Designing an antibody against a DUF2283 protein

The site posed a problem of mixed chemistry: exposed hydrophobic side chains on a sheet lay between an acidic loop and a polar stretch leading into a helix. A binder had to cover the greasy surface while accommodating the charges around it. The target was a DUF2283 domain-containing protein from the Microgenomates group, and the binder an antibody Fv. All structures and binding effects here were predicted by computation, and none was measured.

Target sequence: MARVKYRYDQEDDVLMVFLGKGKIDDAQQSGNIISHLSAKGELLLLEILNASKFLKETSEVFPKEVKQQALAS

Starting design: VH: EVQLVQSGAEVKKPGASVKVSCKASGFTFNFKRTHWVRQRPGQGLEWIGWIDSEFEFVMFDPKFQGKARITVDASISTAYLELSRLRSDDTAVYYCSRKRLLYWGQGTLVTVSS VL: AVVMTQTPLSLPVTLGQPASISCKSSQSVLDVLGDNWLNWFQQRPGQSPKRLIYLASKRDSGVPDRFSGSGSGTDFTLKISRVEAEDLGVYYCWQGWFRRHTFGQGTKLEIK

A model of the two together, with the target as the first chain:
Amino acid sequence: MARVKYRYDQEDDVLMVFLGKGKIDDAQQSGNIISHLSAKGELLLLEILNASKFLKETSEVFPKEVKQQALAS
Amino acid sequence: EVQLVQSGAEVKKPGASVKVSCKASGFTFNFKRTHWVRQRPGQGLEWIGWIDSEFEFVMFDPKFQGKARITVDASISTAYLELSRLRSDDTAVYYCSRKRLLYWGQGTLVTVSS
Amino acid sequence: AVVMTQTPLSLPVTLGQPASISCKSSQSVLDVLGDNWLNWFQQRPGQSPKRLIYLASKRDSGVPDRFSGSGSGTDFTLKISRVEAEDLGVYYCWQGWFRRHTFGQGTKLEIK
């Protein structure tokens, strides 16, 4: 069984995608996506803002399971 | 049903520290961002920062960097704001808030006087 | 940092007349999906702030329909179609789009 690599925050409608472990040192925002980086510049976490609308409008590129969790809330 | 309940008023001397609590009830969660907002007497609202309780990382307005510390105890659904090296101009009401400032605590008056 | 500028800072009104408050953001708060992440708050004397409007134009539950929000990108307006006594207080805009959020300075709505 694949481990869950994301968390959906229903209160704020934010999808968090876990990409690596480590201490977050920096963050960069490009549109609806905030990238959280380690001191070495490794991408550790993505935050997707307005996630329910984002997933609906980009449905072809994300797994059905991710969409269902974000939209079921 | 959703409530944010803050600790009571505090009176402190300059140079001391204070820790304000904000207990959430009616929310289902460790995964939510809690904001802190300051309002000095007769002044406007100032956003201090937020904590994401799942990752325990914080974001601050630059003027509070190093002054404020925001923590969370997820086991009791409580966020904290700690202010250090208090000065008289830290006298204010401190609010906690959630869901992009939809829900607000009742505020905690912190008075700093000699 | 993103600066939110409200005008006017003090707005004298006559009860029953309309009121209009401007908020300008130094950077756009429009997301790539077409939503503006701009909220309006009301604070009555001695009370916690209350959110009135989110996403620039949507009223929160229980907010009277005499309150309306409009605008996009950097320019936003809060309107009260007919001011009532309970509307007196201070109004704030707030951007929740950038990582570091900011309030406007506040607009005090007071009897002329």
């Amino acid at each position: 069984m694949a481990r869950v690599k994301y968390r959906y925050d229903q209160e704020d409608d934010v999808l968090m995608v876990f990409l690596g472990k480590g201490k977050i040192d920096d963050a960069q925002q490009s549109g609806n996506i905030i990238s959280h980086l380690s001191a070495k510049g490794e991408l550790l976490l993505l935050e997707i803002l307005n996630a329910s609308k984002f997933l609906k409008e980009t449905s072809e590129v994300f797994p059905k399971e991710v969409k269902q969790q974000a939209l079921a809330s | 049903e959703v409530q944010l309940v803050q600790s009571g008023a505090e009176v402190k001397k300059p140079g001391a520290s204070v820790k304000v609590s904000c207990k959430a009830s009616g929310f289902t969660f460790n995964f939510k961002r809690t904001h802190w907002v300051r309002q000095r007497p007769g002044q406007g609202l100032e956003w201090i920062g937020w904590i994401d309780s799942e990752f325990e990382f914080v974001m601050f307005d630059p003027k509070f960097q190093g002054k404020a510390r925001i923590t969370v105890d997820a086991s009791i659904s409580t966020a904290y704001l700690e202010l250090s090296r208090l000065r008289s101009d830290d006298t204010a009401v401190y609010y906690c808030s959630r869901k992009r400032l939809l829900y607000w605590g009742q505020g905690t008056l912190v008075t700093v006087s000699s | 940092a993103v600066v939110m500028t409200q005008t006017p800072l003090s707005l004298p009104v006559t009860l029953g007349q309309p009121a209009s408050i401007s908020c300008k953001s130094s950077q756009s708060v429009l997301d790539v999906l077409g939503d503006n992440w701009l909220n309006w708050f009301q604070q009555r004397p001695g009370q916690s702030p209350k959110r009135l409007i989110y996403l620039a134009s949507k009223r929160d539950s229980g907010v009277p329909d005499r309150f309306s929000g409009s605008g996009s990108g950097t320019d936003f307006t809060l309107k009260i179609s007919r001011v009532e006594a309970e509307d007196l207080g201070v109004y704030y805009c707030w951007q929740g789009w950038f990582r570091r959020h900011t309030f406007g300075q506040g607009t005090k709505l007071e009897i002329k």

Numbering runs sequentially along each chain, without an antibody scheme. Binder residues are labelled heavy or light, and all others belong to the target. Each mutant was built on the best design so far, called the parent.

The first mutant carried heavy R98→Y, replacing an arginine that formed a salt bridge with E11. It was predicted to underperform the parent. The tyrosine hydrogen-bonded to E11 and heavy K32 gained a salt bridge there, while light V32 lost some contact with N32. These exchanges did not clearly explain the decline.

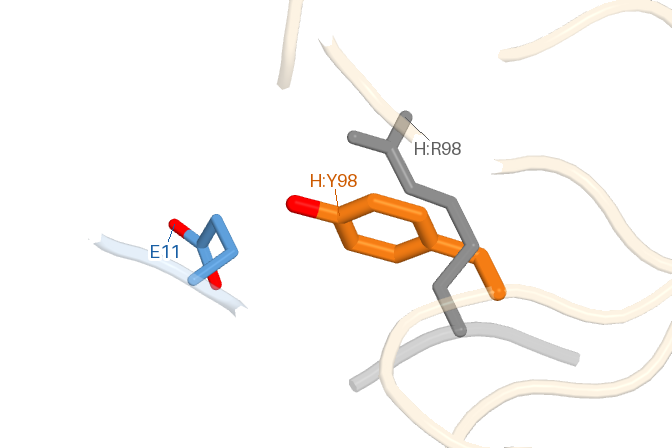
Heavy R98→Y beside E11, with the old side chain gray, the new one orange and target residues blue. In every panel, a dashed line is a polar contact in that particular model; the description keeps to bonds found in a majority of the models.

Heavy R100→N removed a hydrogen bond to the backbone of D12. In silico, affinity declined relative to the parent. The asparagine only grazed D12, so its shorter reach may have been costly in this pose.

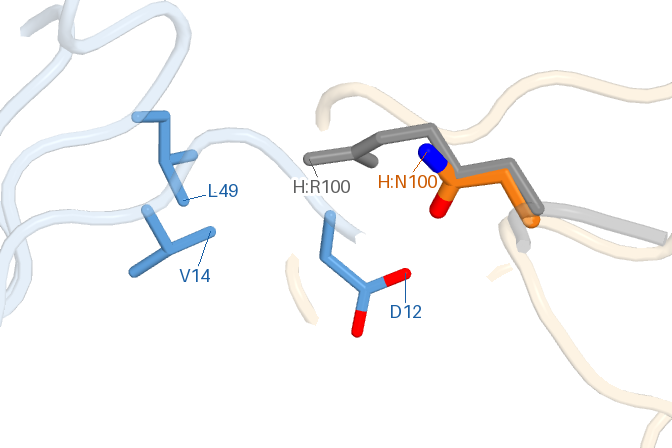
Heavy R100→N with D12, V14 and L49.

Next came heavy F31→W, heavy R33→K and light L33→D. Heavy F31 had brushed R7 and D9, heavy R33 had paired with E47, and light L33 had rested against N50, K53 and F54. The changes rendered the binder far less potent in the prediction, and it could not be placed reliably. A carboxylate beside F54 was one suspect, but no change was isolated.

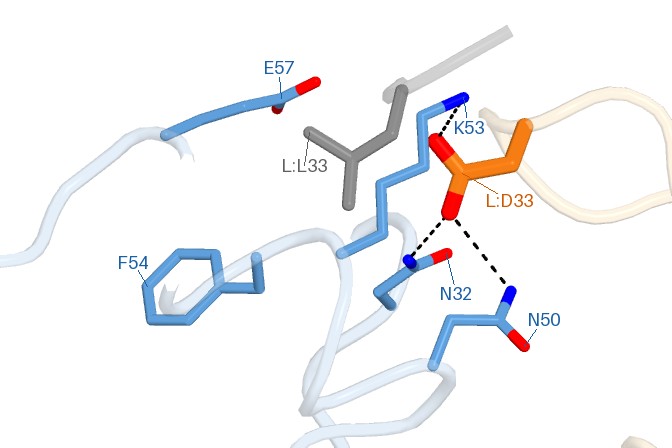
Light L33→D with N50, K53, F54 and E57.

Heavy F55→D replaced a ring lying against M16 and F18. This binder was predicted to fall far short of the parent. No dependable complex emerged, plausibly because a small, charged side chain was a poor cover for hydrophobic surface.

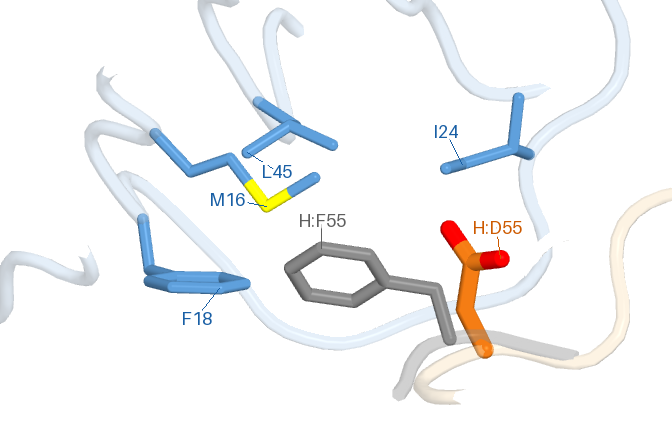
Heavy F55→D with M16, F18, I24 and L45.

Another mutant combined heavy F31→G, light L33→Y and light W97→F. Besides the contacts of heavy F31 and light L33 already described, light W97 had touched G31, N32 and L49, with a backbone hydrogen bond to Q29. Computed affinity improved, and this became the parent. Light Y33 extended its contacts to N32 and E57, light F97 kept Q29 and L49, and heavy F57 reached F18. Broader coverage of the helix may have helped, though the credit belonged to the set.

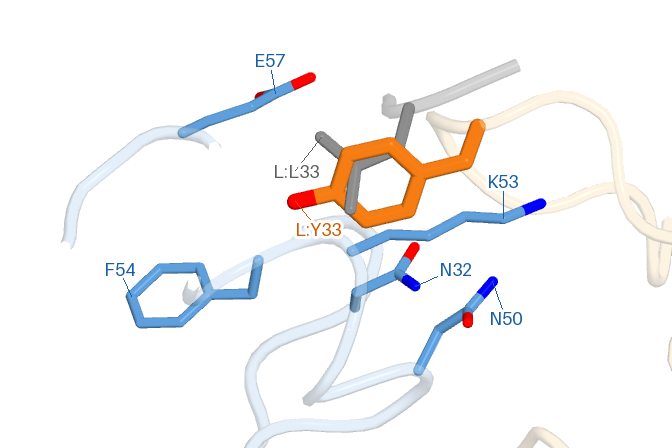
Light L33→Y with N32, N50, K53, F54 and E57.

Heavy F55→Y added a hydroxyl to a ring that now touched K5 and F18. It left the binder neither more nor less potent in the model, and the parent stayed. The tyrosine gave up K5 but kept F18, suggesting that ring contact with F18 mattered more.

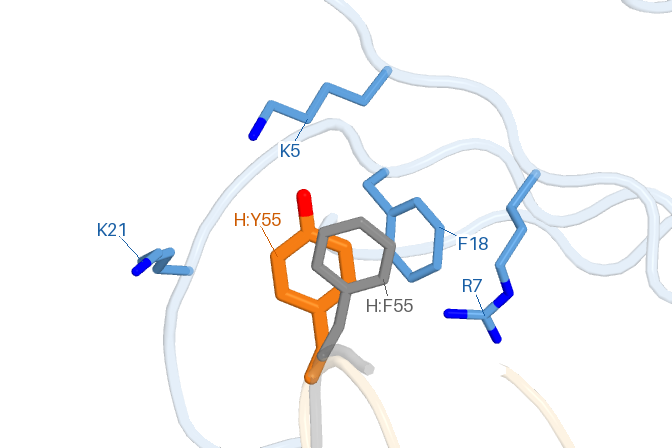
Heavy F55→Y with K5, R7 and F18.

Heavy T28→H, heavy E54→M and light D31→Y came together. Heavy T28 had no lasting contact, heavy E54 had paired with R7, and light D31 had hydrogen-bonded to N32 and N50. The binder was predicted to underperform the parent badly. Its position was uncertain, and stripping well-partnered carboxylates from both chains was a possible cause.

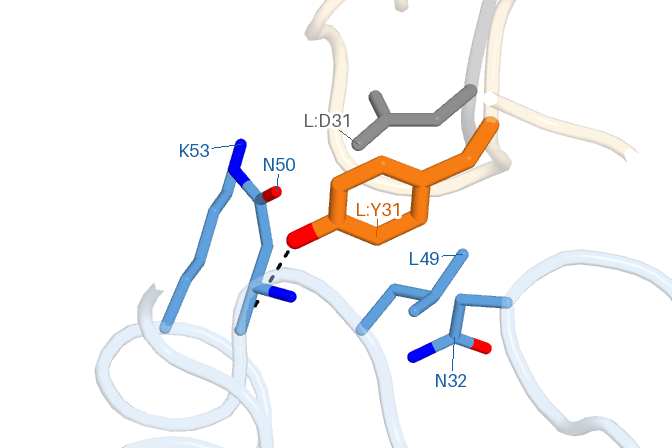
Light D31→Y with N32, N50 and K53.

Heavy T28→I, heavy R33→D and heavy W50→F altered, respectively, a residue without steady contact, one touching M16 and paired with E47, and one skimming both. Modelled affinity dropped far below the parent's. Heavy I28 and heavy F50 held no contacts, while heavy D33 sat near D9 and D12. Repulsion among carboxylates probably contributed.

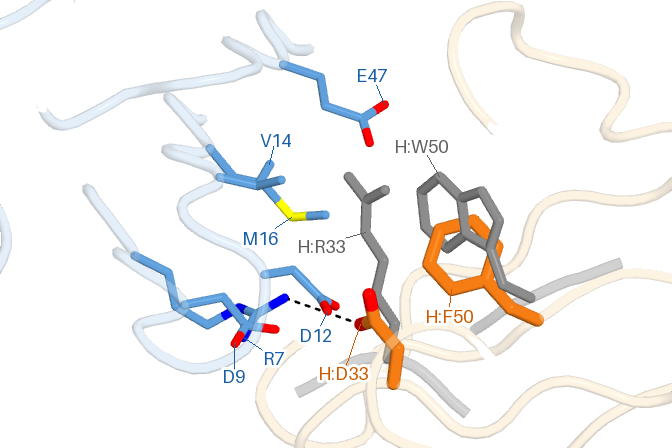
Heavy R33→D and heavy W50→F with D9, D12, M16 and E47.

Light R100→Y changed a residue with no persistent target contact. It rendered the binder more potent in silico and was carried forward. The tyrosine made no steady contact either, but heavy K32 reached Q10, and heavy R33 gained a backbone hydrogen bond to D9 and a salt bridge with D12. Any benefit was presumably indirect.

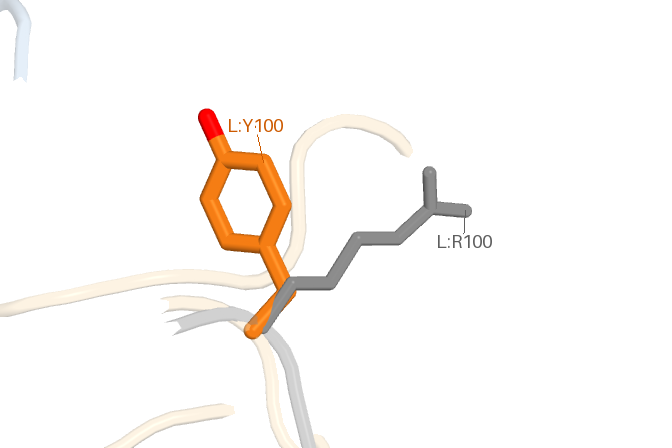
Light R100→Y, with no target residue near enough to draw.

The next mutant joined heavy D52→H, heavy R100→N and light Y33→F. The old residues had touched F18, D12 and the patch around F54, respectively. It was predicted to match the parent, which was retained. The pose shifted: heavy H52 and heavy N100 made only glancing contacts, light F33 stayed on F54, and heavy K32 paired with D9 and E11. That rearrangement may have offset the loss of heavy R100.

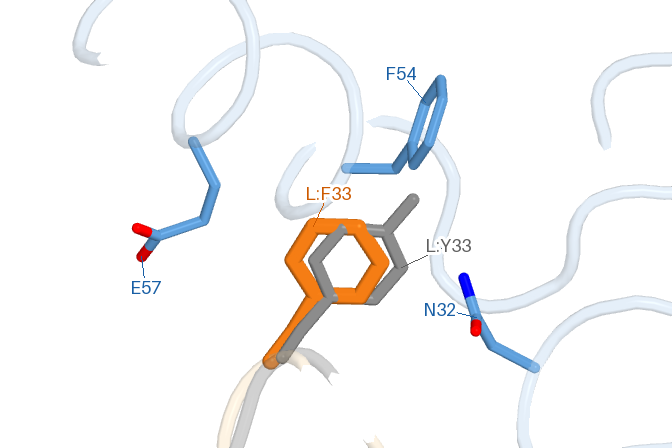
Light Y33→F with N32, F54 and E57, the old binder overlaid on the new pose.

Heavy D52→E, light W37→Y and light R99→A followed. Heavy D52 had touched F18, light W37 had leaned on N50, and light R99 had engaged D26 and A27. In silico, affinity improved, making this the new parent. Heavy E52 lacked steady contact, light Y37 hydrogen-bonded to the N50 backbone, and light A99 touched I34 and bonded through its backbone to Q29. Light Y100 now hydrogen-bonded to D26. A closer light-chain fit perhaps outweighed some lost heavy-chain contacts, although no change was tested alone.

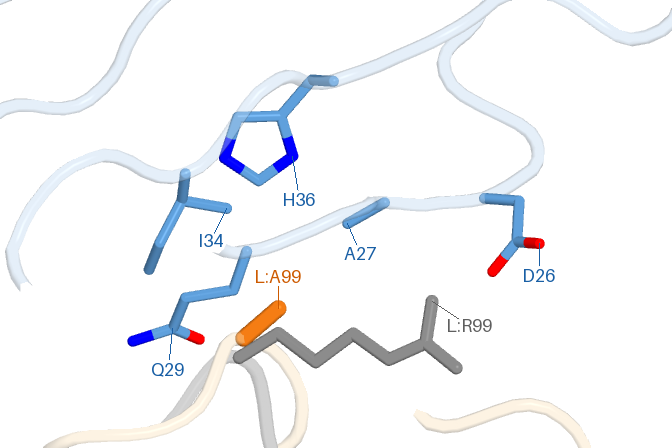
Light R99→A with D26, A27, Q29 and I34.

Heavy N30→V, heavy R33→E and heavy F57→L were then combined. Heavy N30 had no steady partner, heavy R33 had paired with D12 and E47, and heavy F57 had covered F18, I24, L44 and L45. The changes rendered the binder less potent by prediction. Heavy L57 kept most of that patch and heavy E33 paired with R7, but the bridges from heavy E54 to R7 and heavy R98 to E11 disappeared. The charge reversal may have disrupted the wider network.

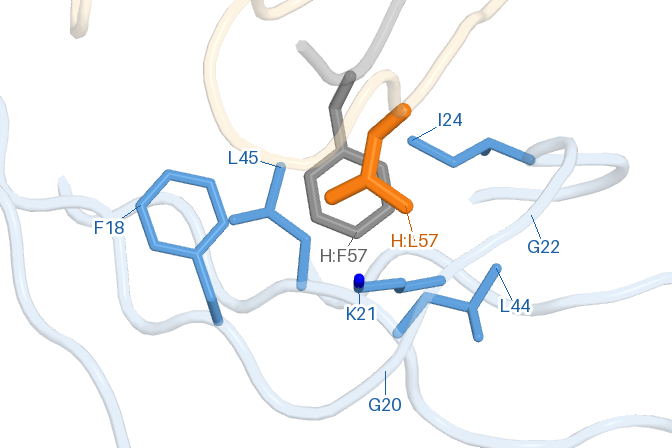
Heavy F57→L with F18, I24, L44 and L45.

Heavy F55→H revisited the ring against K5 and F18. This binder was expected to match the parent and was not adopted. Histidine kept F18, as tyrosine had, suggesting that a polar ring sufficed.

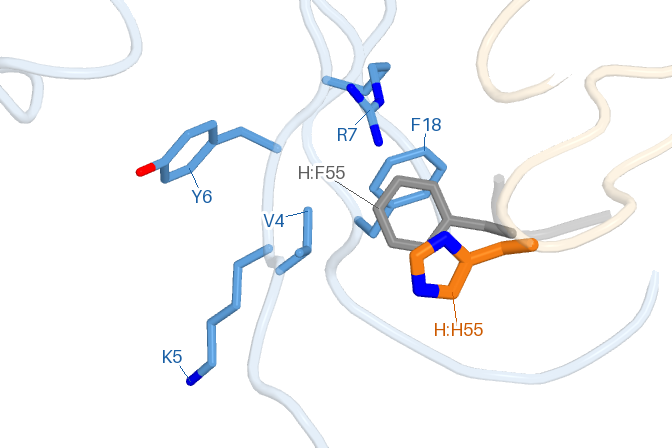
Heavy F55→H with K5, R7 and F18.

Heavy F57→D, light D35→E and light F97→A altered residues that had contacted the F18 patch, N50 and K53, and Q29 and L49, respectively. Computed affinity declined steeply. Light E35 preserved both polar contacts, but heavy D57 lost F18 and L44, light A97 lost L49, and light A99 and light Y100 disengaged. Lost hydrophobic coverage was the likeliest explanation.

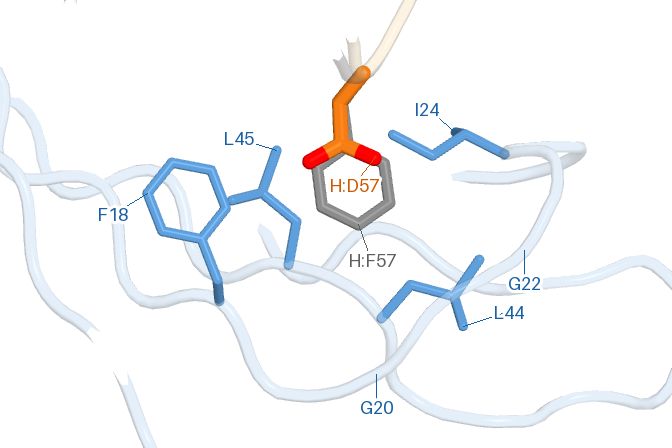
Heavy F57→D with F18, I24, L44 and L45.

Heavy K99→N shortened a side chain resting against E11. It made the binder neither more nor less potent in the prediction, so the parent stood. The asparagine hydrogen-bonded to E11, and heavy K32 paired with D9 and E11 as heavy R98 let go, apparently substituting for it.

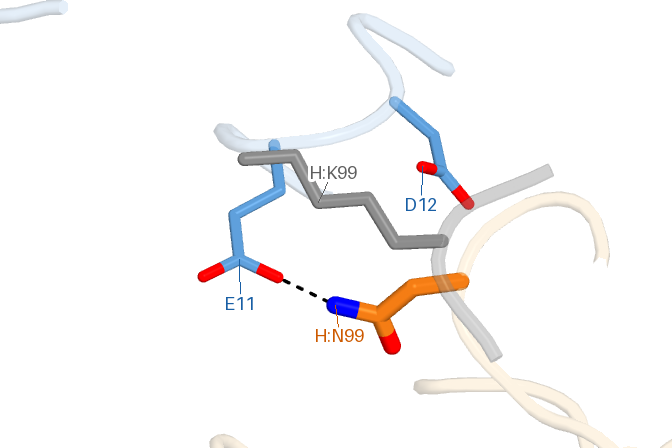
Heavy K99→N with E11 and D12.

Heavy F55→Y, heavy R98→I and heavy K99→L changed the ring against K5 and F18 and the two basic residues on E11. The binder was predicted to match the parent, which again stayed. Heavy Y55 and heavy L99 kept their contacts, while heavy I98 had none. Heavy K32 took over the E11 salt bridge, which may explain the tolerance.

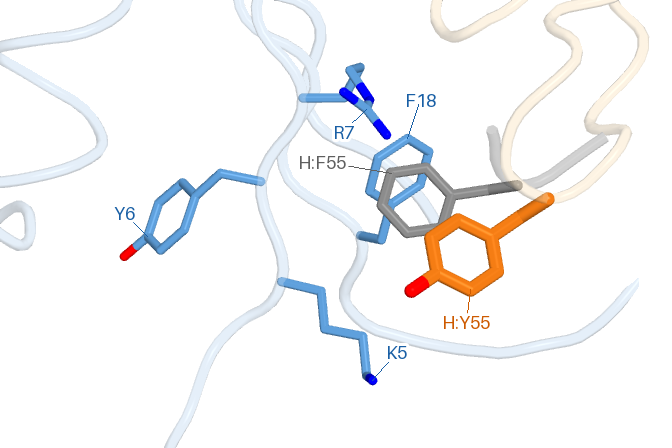
Heavy F55→Y with K5, R7 and F18.

The best design overall carried heavy F31→G and heavy D52→E, with light L33→Y, light W37→Y, light W97→F, light R99→A and light R100→Y. Its predicted binding was far better than the starting design's, and its interface was modelled with confidence.

Final design: VH: EVQLVQSGAEVKKPGASVKVSCKASGFTFNGKRTHWVRQRPGQGLEWIGWIESEFEFVMFDPKFQGKARITVDASISTAYLELSRLRSDDTAVYYCSRKRLLYWGQGTLVTVSS VL: AVVMTQTPLSLPVTLGQPASISCKSSQSVLDVYGDNYLNWFQQRPGQSPKRLIYLASKRDSGVPDRFSGSGSGTDFTLKISRVEAEDLGVYYCWQGFFAYHTFGQGTKLEIK

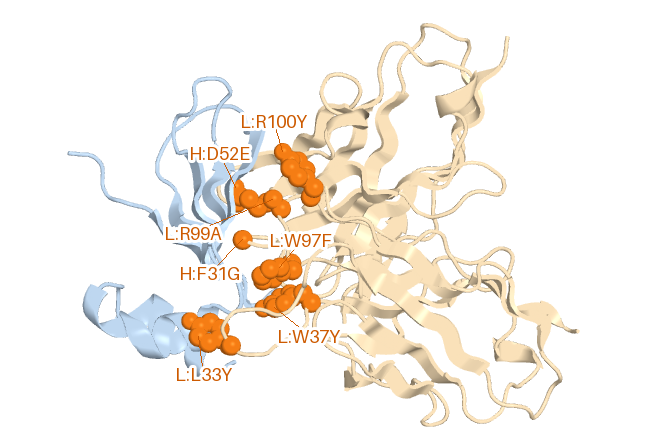
The final complex, with the target pale blue, the binder pale orange and changed side chains as orange spheres.

The predictions favored hydrophobic coverage of the sheet: a ring at heavy 55 against F18, a bulky nonpolar residue at heavy 57 over L44 and L45, and an aromatic at light 97 on L49. Toward the helix, they favored a ring at light 33 on F54, with light D31, light D35 and light Y37 serving N32, N50 and K53. Light A99 and light Y100 suited the strand from D26 to Q29.

On the charged side, the favored design set heavy R33 against D12 and E47, heavy R100 against D12, and heavy E54 against R7. E11 appeared to want a basic partner, though heavy K32 could sometimes stand in for heavy R98. The predictions argued against a carboxylate at heavy 55 and, from combined changes only, against acids at heavy 33, heavy 57 or light 33, and against removing heavy E54 and light D31 together.